Mutating a minibinder against a DUF1488 family protein

The target is a DUF1488 family protein from the Rhizobium/Agrobacterium group.

Target sequence: MMSHDFEIQLCEPAPFLYFENGQMAVTDGASVWLVIVTCEAMKATARPPEMSLRRLVRFVEYYRDLAAAAIRRGEDVDGKVWVTEATVLSSPPSSEVHKELISSGRRPPSGIPQEPADASHGA

Starting binder sequence: MPVYLDRVVHEDGNVNYLFLDPRNRQIISYYSLKTNKLYYLPLGKIYRFSPEQARRFRRAARRGDEEEMRRVYMEAVREAERARQ

This is the structural model for those sequences.
């Protein structure tokens, strides 16, 4: 527990969906974790129930904080930590729920890296 | 024994190559092409390919040579683990 008392931050890669789960990463500057946000967790995060990249990105800081709490409790296994439906339902709601309702019909706030598409790869 | 699973192309054009543990189908590591960072989750560490390893990996990926991709990955992980002992 001692090594995880300070700032947990988002790190690369940018959040993405793989199959039905969200994937995102966090670091304390020394270690890296992959945070797996289940489809059910995303659906439980706010109304309406939704599993999407947009949902994952909008609530990325909420999921970071849930993951950070789980890491502090020693619930990470092999560099992975899960945010499940149970995790979300047993936790205070995200402040983003209020912001999402307000910003309905507008572009989401850009609180995380939103990089333009770039198809170039060195060969 | 990790195996190459797939790749993810991000909106910024970066590509992450995903490796998984085939026994449980969970991601065990990923390699960021743009930054040359190999994220090795079992140890929570970031490694980098050498310039030669990066060239070999890019060539293997371009050709779909998954065995060579895995070989480069394992080489880099083992070298990094020895250096940290």
């Amino acid at each position: 527990m001692m090594s995880h008392d300070f700032e947990i931050q988002l790190c690369e890669p940018a959040p993405f969906l793989y199959f039905e789960n969200g994937q995102m990463a966090v670091t304390d500057g020394a270690s890296v974790w992959l945070v797996i946000v289940t489809c059910e967790a995303m659906k439980a995060t706010a109304r309406p129930p939704e599993m999407s990249l947009r949902r994952l990105v909008r609530f990325v800081e909420y999921y970071r904080d849930l993951a950070a709490a789980a890491i502090r409790r020693g619930e990470d296994v092999d560099g992975k930590v899960w945010v499940t439906e149970a995790t979300v339902l047993s936790s205070p709601p995200s402040s983003e729920v209020h912001k999402e309702l307000i910003s309905s019909g507008r572009r989401p706030p850009s609180g995380i890296p939103q990089e333009p598409a770039d198809a170039s790869h060195g060969a | 024994m990790p195996v190459y699973l797939d790749r993810v192309v991000h909106e910024d054009g970066n590509v992450n190559y995903l490796f998984l543990d085939p026994r449980n189908r969970q991601i065990i590591s990923y390699y960021s092409l743009k930054t040359n960072k190999l994220y090795y989750l079992p140890l929570g560490k970031i490694y980098r390919f050498s310039p030669e390893q990066a060239r070999r990996f890019r060539r293997a990926a371009r050709r779909g040579d998954e065995e060579e991709m895995r070989r480069v990955y394992m080489e880099a992980v083992r070298e990094a683990e020895r250096a940290r002992q």

Nothing here is measured in a lab: the structures are predictions, and each outcome is a model's judgement of the interface.

The first variant makes two mutations in the binder, Q26L and R58E, and ranks worse than the start. The binder's Q26 sits in a loop against target K80, while R58, on the helix, has no lasting contact with the target. The model cannot place the variant with confidence, so its new contacts are unknown and neither mutation can be blamed alone. The starting design remains the running best.

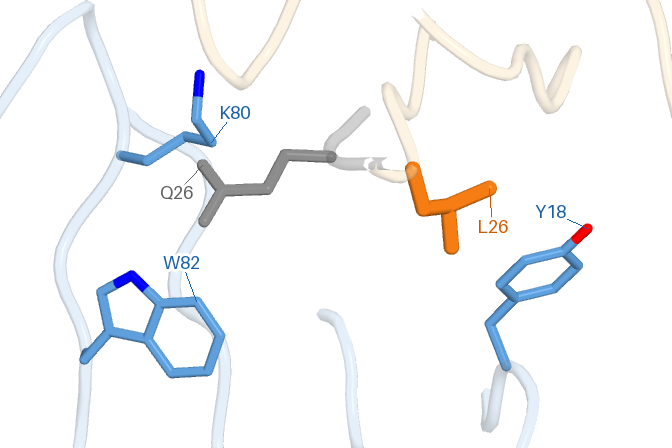
Q26L is shown beside target Y18, K80 and W82, with the old side chain gray, the new one orange and the target's residues blue. Throughout, dashed lines are the polar contacts of just the one model drawn; the discussion ignores those that don't recur across predictions.

Combining R25I, I27F and G44W gives a predicted loss. In the starting binder, loop residue I27 rests on target Q23 and L34, R25 grazes target F19, and strand residue G44 lies just within reach of target A30, S31 and V32. No reliable pose emerges for the variant. The two added rings may need more room than these sites offer.

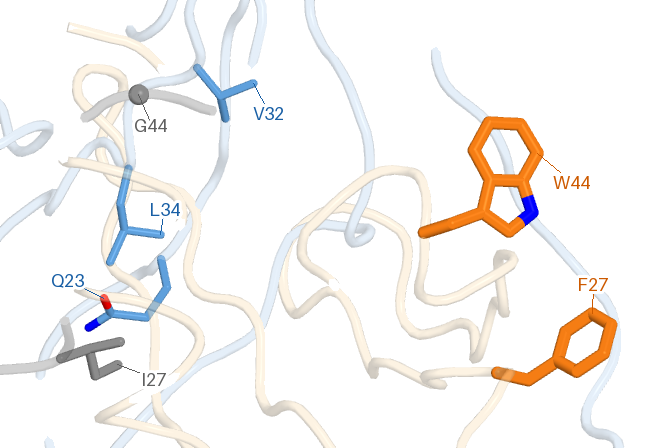
I27F and G44W are shown with target Q23, V32 and L34.

With L5Y and D12Y, the binder is less likely to bind, by the model. L5, on the first strand, leans against target Y18, and the binder's D12 is in a loop without a steady partner. Tyrosine is larger and more polar than leucine and might fit poorly there, but the variant's placement is too uncertain to tell.

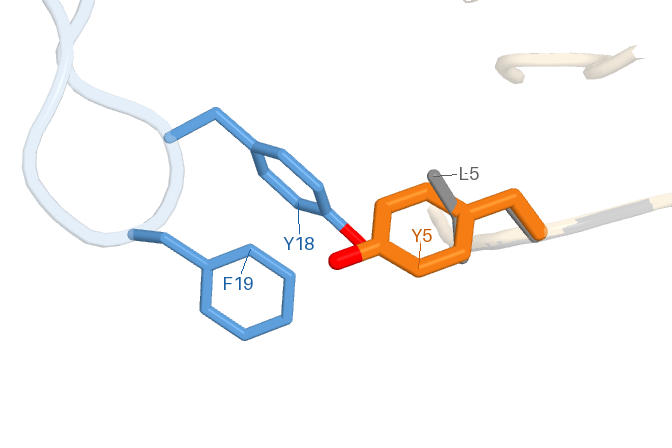
L5Y is shown near target Y18 and F19.

The variant carrying H10F, I27S and R58I ranks worse. H10, also on the first strand, lies against target A14 and F16. Phenylalanine keeps a ring there but cannot form histidine's hydrogen bonds, and serine removes most of the nonpolar surface that I27 offers target Q23 and L34. Either could matter, as could the helix mutation, and there is no dependable pose to separate them.

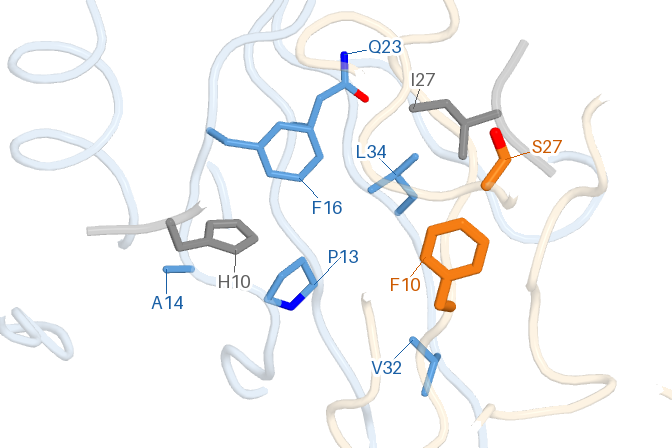
I27S and H10F are shown among target P13, A14, F16, Q23, V32 and L34.

D12R with P42H brings a predicted gain. The binder's loop residue P42 only brushes target D78, whereas H42 hydrogen bonds to it, which a proline side chain cannot do. Binder position 12 has no stable contact before or after. Elsewhere, binder D6 gains a hydrogen bond to target Y18, V8 replaces L5 against that ring, and K37 forms a salt bridge with target E12. The added polar contacts plausibly help, and both mutations enter the running best.

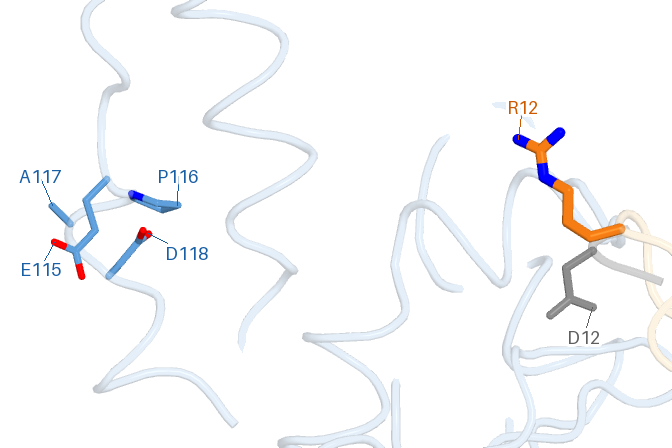
D12R is shown with target E115, P116, A117 and D118.

Applying V9E, R12D and Q26L to this new running best produces a large predicted loss. Of the three binder residues, only Q26 has a steady partner, target K80, and the variant cannot be docked with confidence. V9E on the first strand and R12D in the loop both make the binder more negative, which might be unwelcome near the target's acidic residues.

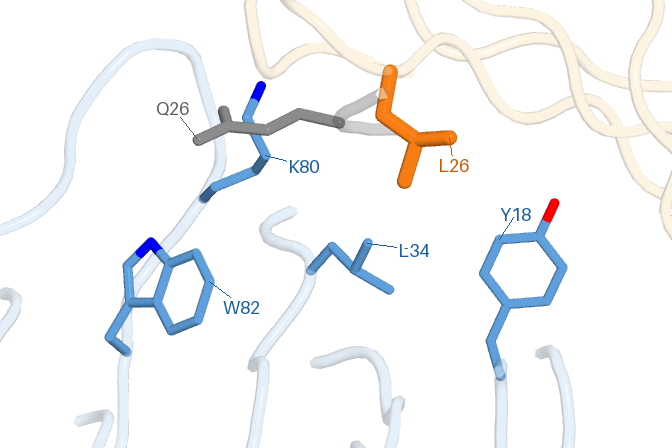
Q26L is shown with target Y18, L34, K80 and W82.

R12D and Q26L, this time without V9E, rank far worse than the running best. Again no trustworthy pose shows what becomes of the contact with target K80. The comparison does show that V9E is not needed for the loss: the remaining pair is enough in this sequence, although their separate effects are unknown.

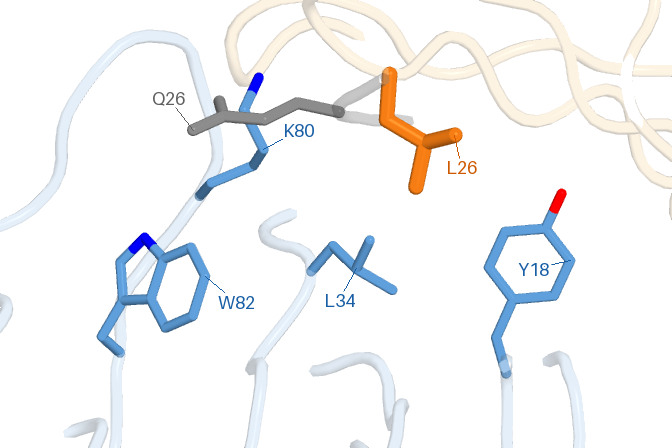
Target Y18, L34, K80 and W82 are drawn around the Q26L mutation.

V8Y, Y30E and T35H together make the binder far less likely to bind, by the model. In the running best, V8 touches target Y18, Y30 on the third strand covers target P13 and L34, and loop residue T35 skims target E12. The variant has no settled placement. One reasonable suspect is Y30E, which trades an aromatic ring for a negative charge beside nonpolar residues and close to target E12.

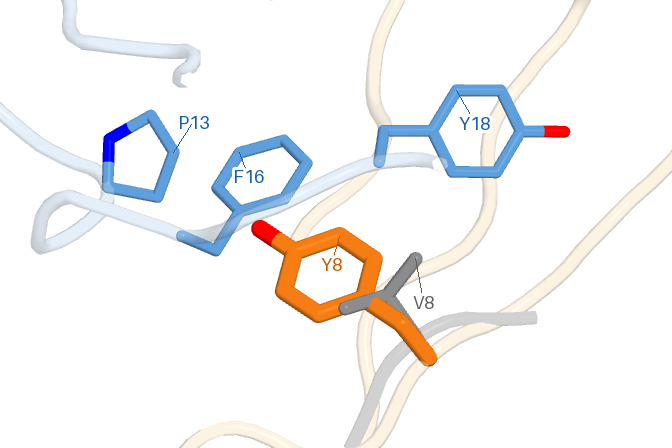
V8Y is shown with target P13, F16 and Y18.

The combination of R12D, S29A and R62E ranks far better. These binder positions lie in a loop, the third strand and the helix, and none holds a steady target contact before or after. Binder H10 gains a contact with target P13 and V8 loses its contact with target Y18, which hardly explains so large a change. An indirect effect on the binder's fold is possible. All three mutations are carried forward, returning position 12 to its original aspartate.

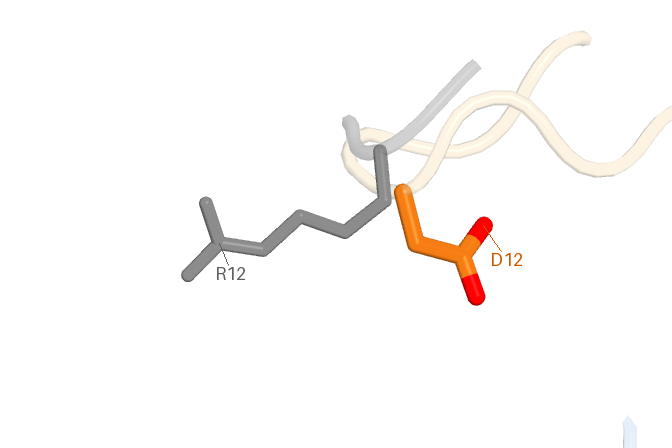
R12D is shown alone, with no target residue near enough to draw.

Pairing Y39K with H42Y leads to a large predicted loss. Y39, on the binder's fourth strand, hydrogen bonds to target E12 and lies against both that residue and target V32. H42 by now only grazes target D78. Lysine could in principle pair with the glutamate, but it lacks tyrosine's broad, rigid face, and the model finds no convincing pose for the variant.

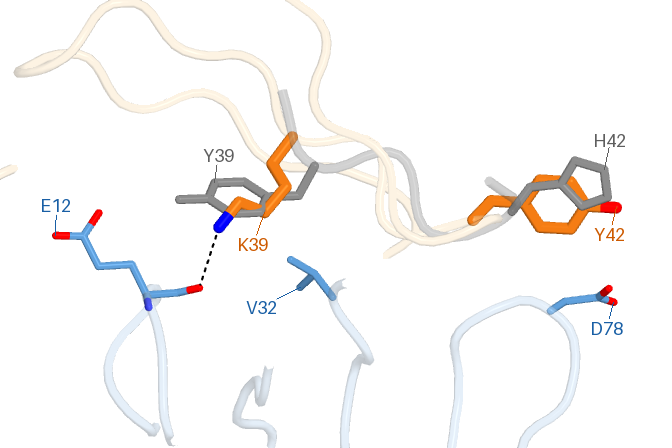
Y39K and H42Y are shown with target E12, V32 and D78.

A variant with Y30W, L38Y and E52R ranks far worse. Binder Y30 hydrogen bonds to the backbone of target E12 and rests on target P13. W30 spreads across target P13, A25, V32 and L34 but loses that bond, and binder K45 loses its bond to the backbone of target A30. Positions 38 and 52 stay off the interface, though they could affect the fold. Wider contact is evidently no guarantee of improvement, perhaps because a well-placed hydrogen bond is worth more here.

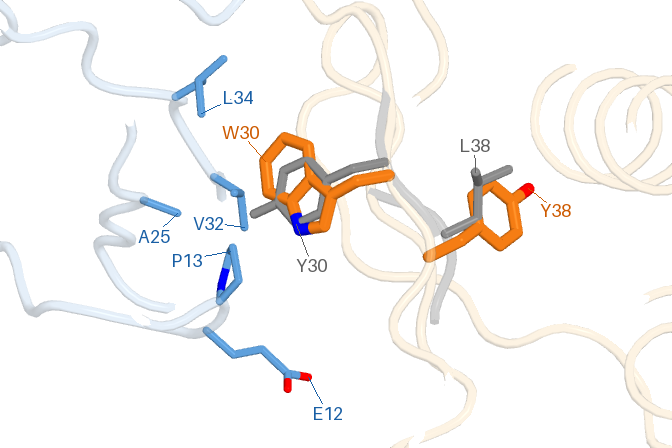
Y30W and L38Y are shown with target E12, P13, A25, V32 and L34.

With M1S, L18F and L41T, the model rates the binder far less likely to bind. On the second strand, L18 touches target F16 and Y18, while F18 keeps only target F16. Likewise, loop residue L41 reaches target L34 and G79, while the smaller, more polar T41 keeps only L34. Position 1 has no steady contact either way. Binder S32 and T35 gain contacts with target E12, but these apparently do not make up for losing the leucines.

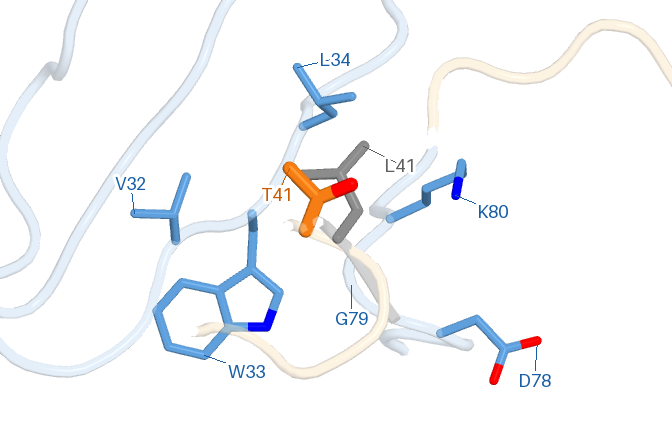
L41T is shown with target V32, W33, L34, D78, G79 and K80.

D6M and G44L cause a large predicted loss. Binder D6 lies against target Y18 and hydrogen bonds to it, and G44 now makes a backbone-to-backbone hydrogen bond with target V32. Methionine gives up the carboxylate, and leucine adds bulk where the two chains approach closely. Both explanations are inferences, since the variant cannot be placed reliably.

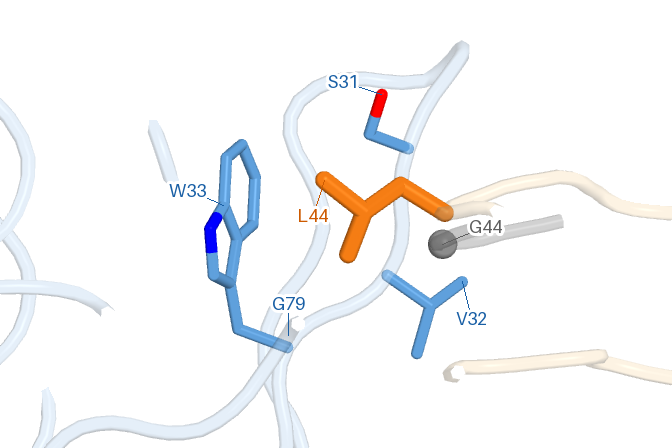
G44L is shown beside target S31, V32, W33 and G79.

Q26L with R48T makes the binder more likely to bind, by the model. Where Q26 touches only target K80, L26 also reaches target W82, and leucine suits both the lysine's hydrocarbon stem and the indole ring. Position 48, on the fifth strand, remains without a steady partner. Binder S32 gains a hydrogen bond to target E12 and T35 settles against that residue, while K45 loses its bond to target A30. Both mutations join the running best. Q26L also appears in earlier variants that rank worse, so the accompanying sequence clearly matters.

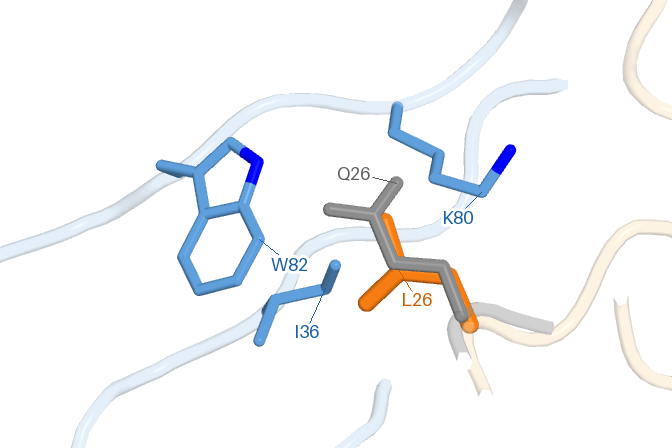
Q26L is shown with target I36, K80 and W82.

N16H, S32E and I46V rank far worse than this running best. All are on binder strands: N16 and I46 lightly touch target P13 and V32 respectively, and S32 hydrogen bonds to target E12. The new pose is uncertain, but S32E would replace a hydrogen bond donor with a negative charge facing another glutamate, making repulsion a plausible cause.

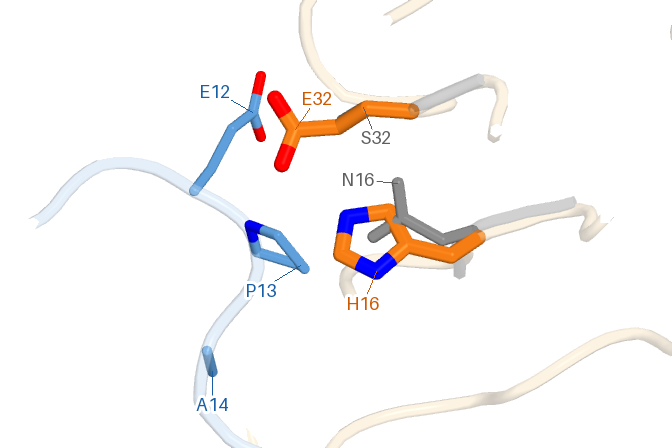
N16H and S32E are shown with target E12, P13 and A14.

Introducing I27W and Y39K gives a large predicted loss. Binder I27 fits against target F16, Q23 and L34, with a backbone hydrogen bond to target K80, whereas W27 holds no steady contact. K39 merely grazes target E12, without tyrosine's hydrogen bond or its contact with target V32. The binder shifts, picking up some nonpolar contacts but losing the hydrogen bonds from D6 to target Y18 and from H10 to target A14. The original residues may help fix the binder's position.

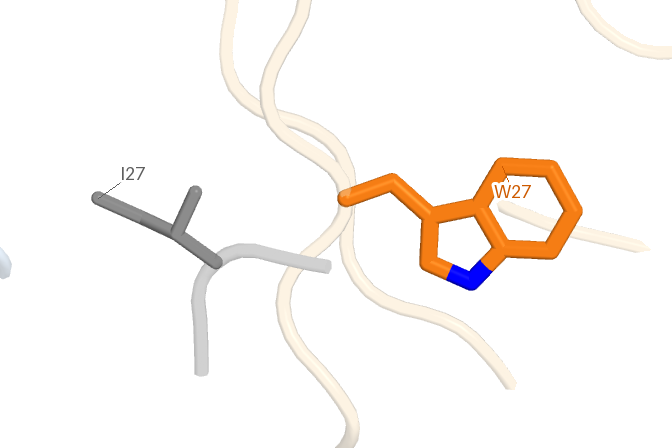
I27W is shown with the old binder laid onto the new pose and no target residue close enough to draw.

The binder carrying E11Q, N16A and Y30T is far less likely to bind, by the model. Its E11 and N16 make only glancing contacts, with target L53 and P13, while Y30 lies on target E12 and P13 and bonds to the backbone of the former. Threonine retains a hydroxyl but is probably too short to deliver it to the same place, although no firm pose confirms this.

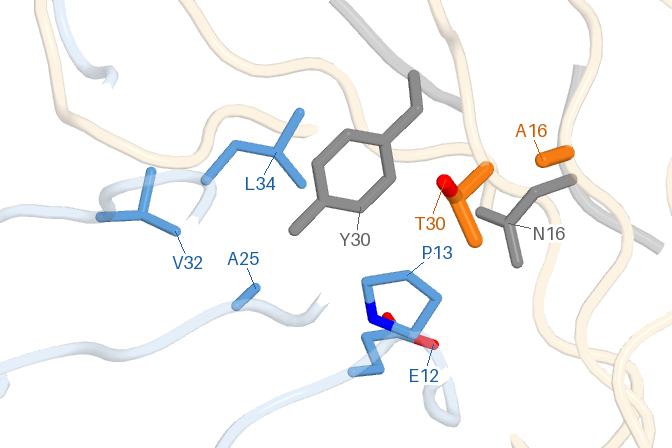
Y30T and N16A are shown with target E12, P13, A25, V32 and L34.

L20V together with I27K ranks far worse. L20, on the binder's second strand, touches target Y18, and the shorter valine may not reach it. Lysine at position 27 would bring a charge into the largely nonpolar site between target F16, Q23 and L34. The model cannot position this variant with confidence, and the running best is unchanged.

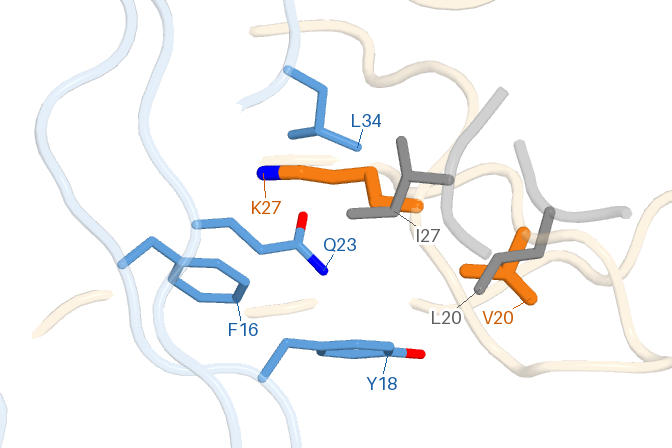
I27K and L20V are shown with target F16, Y18, Q23 and L34.

The best design overall is the variant that adds Q26L and R48T. It differs from the start by Q26L, S29A, P42H, R48T and R62E, ranks far better than the start, and has a confidently predicted interface.

Final binder sequence: MPVYLDRVVHEDGNVNYLFLDPRNRLIIAYYSLKTNKLYYLHLGKIYTFSPEQARRFRRAAERGDEEEMRRVYMEAVREAERARQ

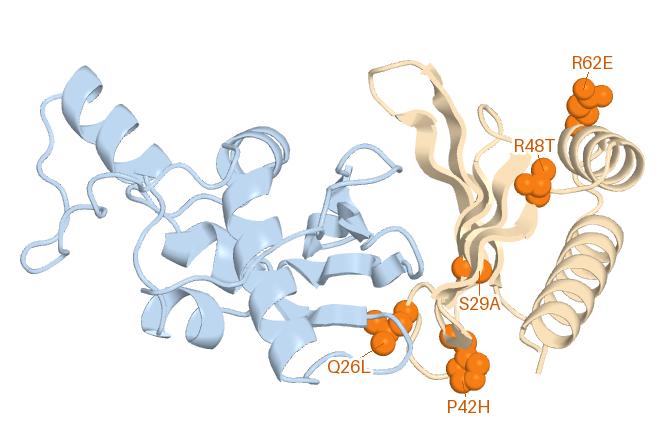
The whole final complex is shown with the target pale blue, the binder pale orange and the side chains that differ from the start as orange spheres.

The predictions favor a binder that covers the target's strands with medium-sized aliphatic side chains. Binder V8, L18 and L20 meet the target's F16 and Y18 patch, I27 fits among target F16, Q23 and L34, and L41 rests on target L34. In the final sequence, leucine at position 26 extends this coverage to target W82. Around these sit hydrogen bonding groups: binder D6 for target Y18, H10 for the backbone of target A14, and Y30, S32, T35 and Y39 for target E12, with the tyrosines supplying flat contact surfaces as well.

The predictions disfavor large aromatic, small polar or charged residues at binder position 27, bulk at G44, replacement of Y30 or Y39, and acidic side chains facing target E12. These preferences are inferred from mutations made in groups. Positions without a steady target contact also deserve attention, since a large predicted gain comes from changing only such residues.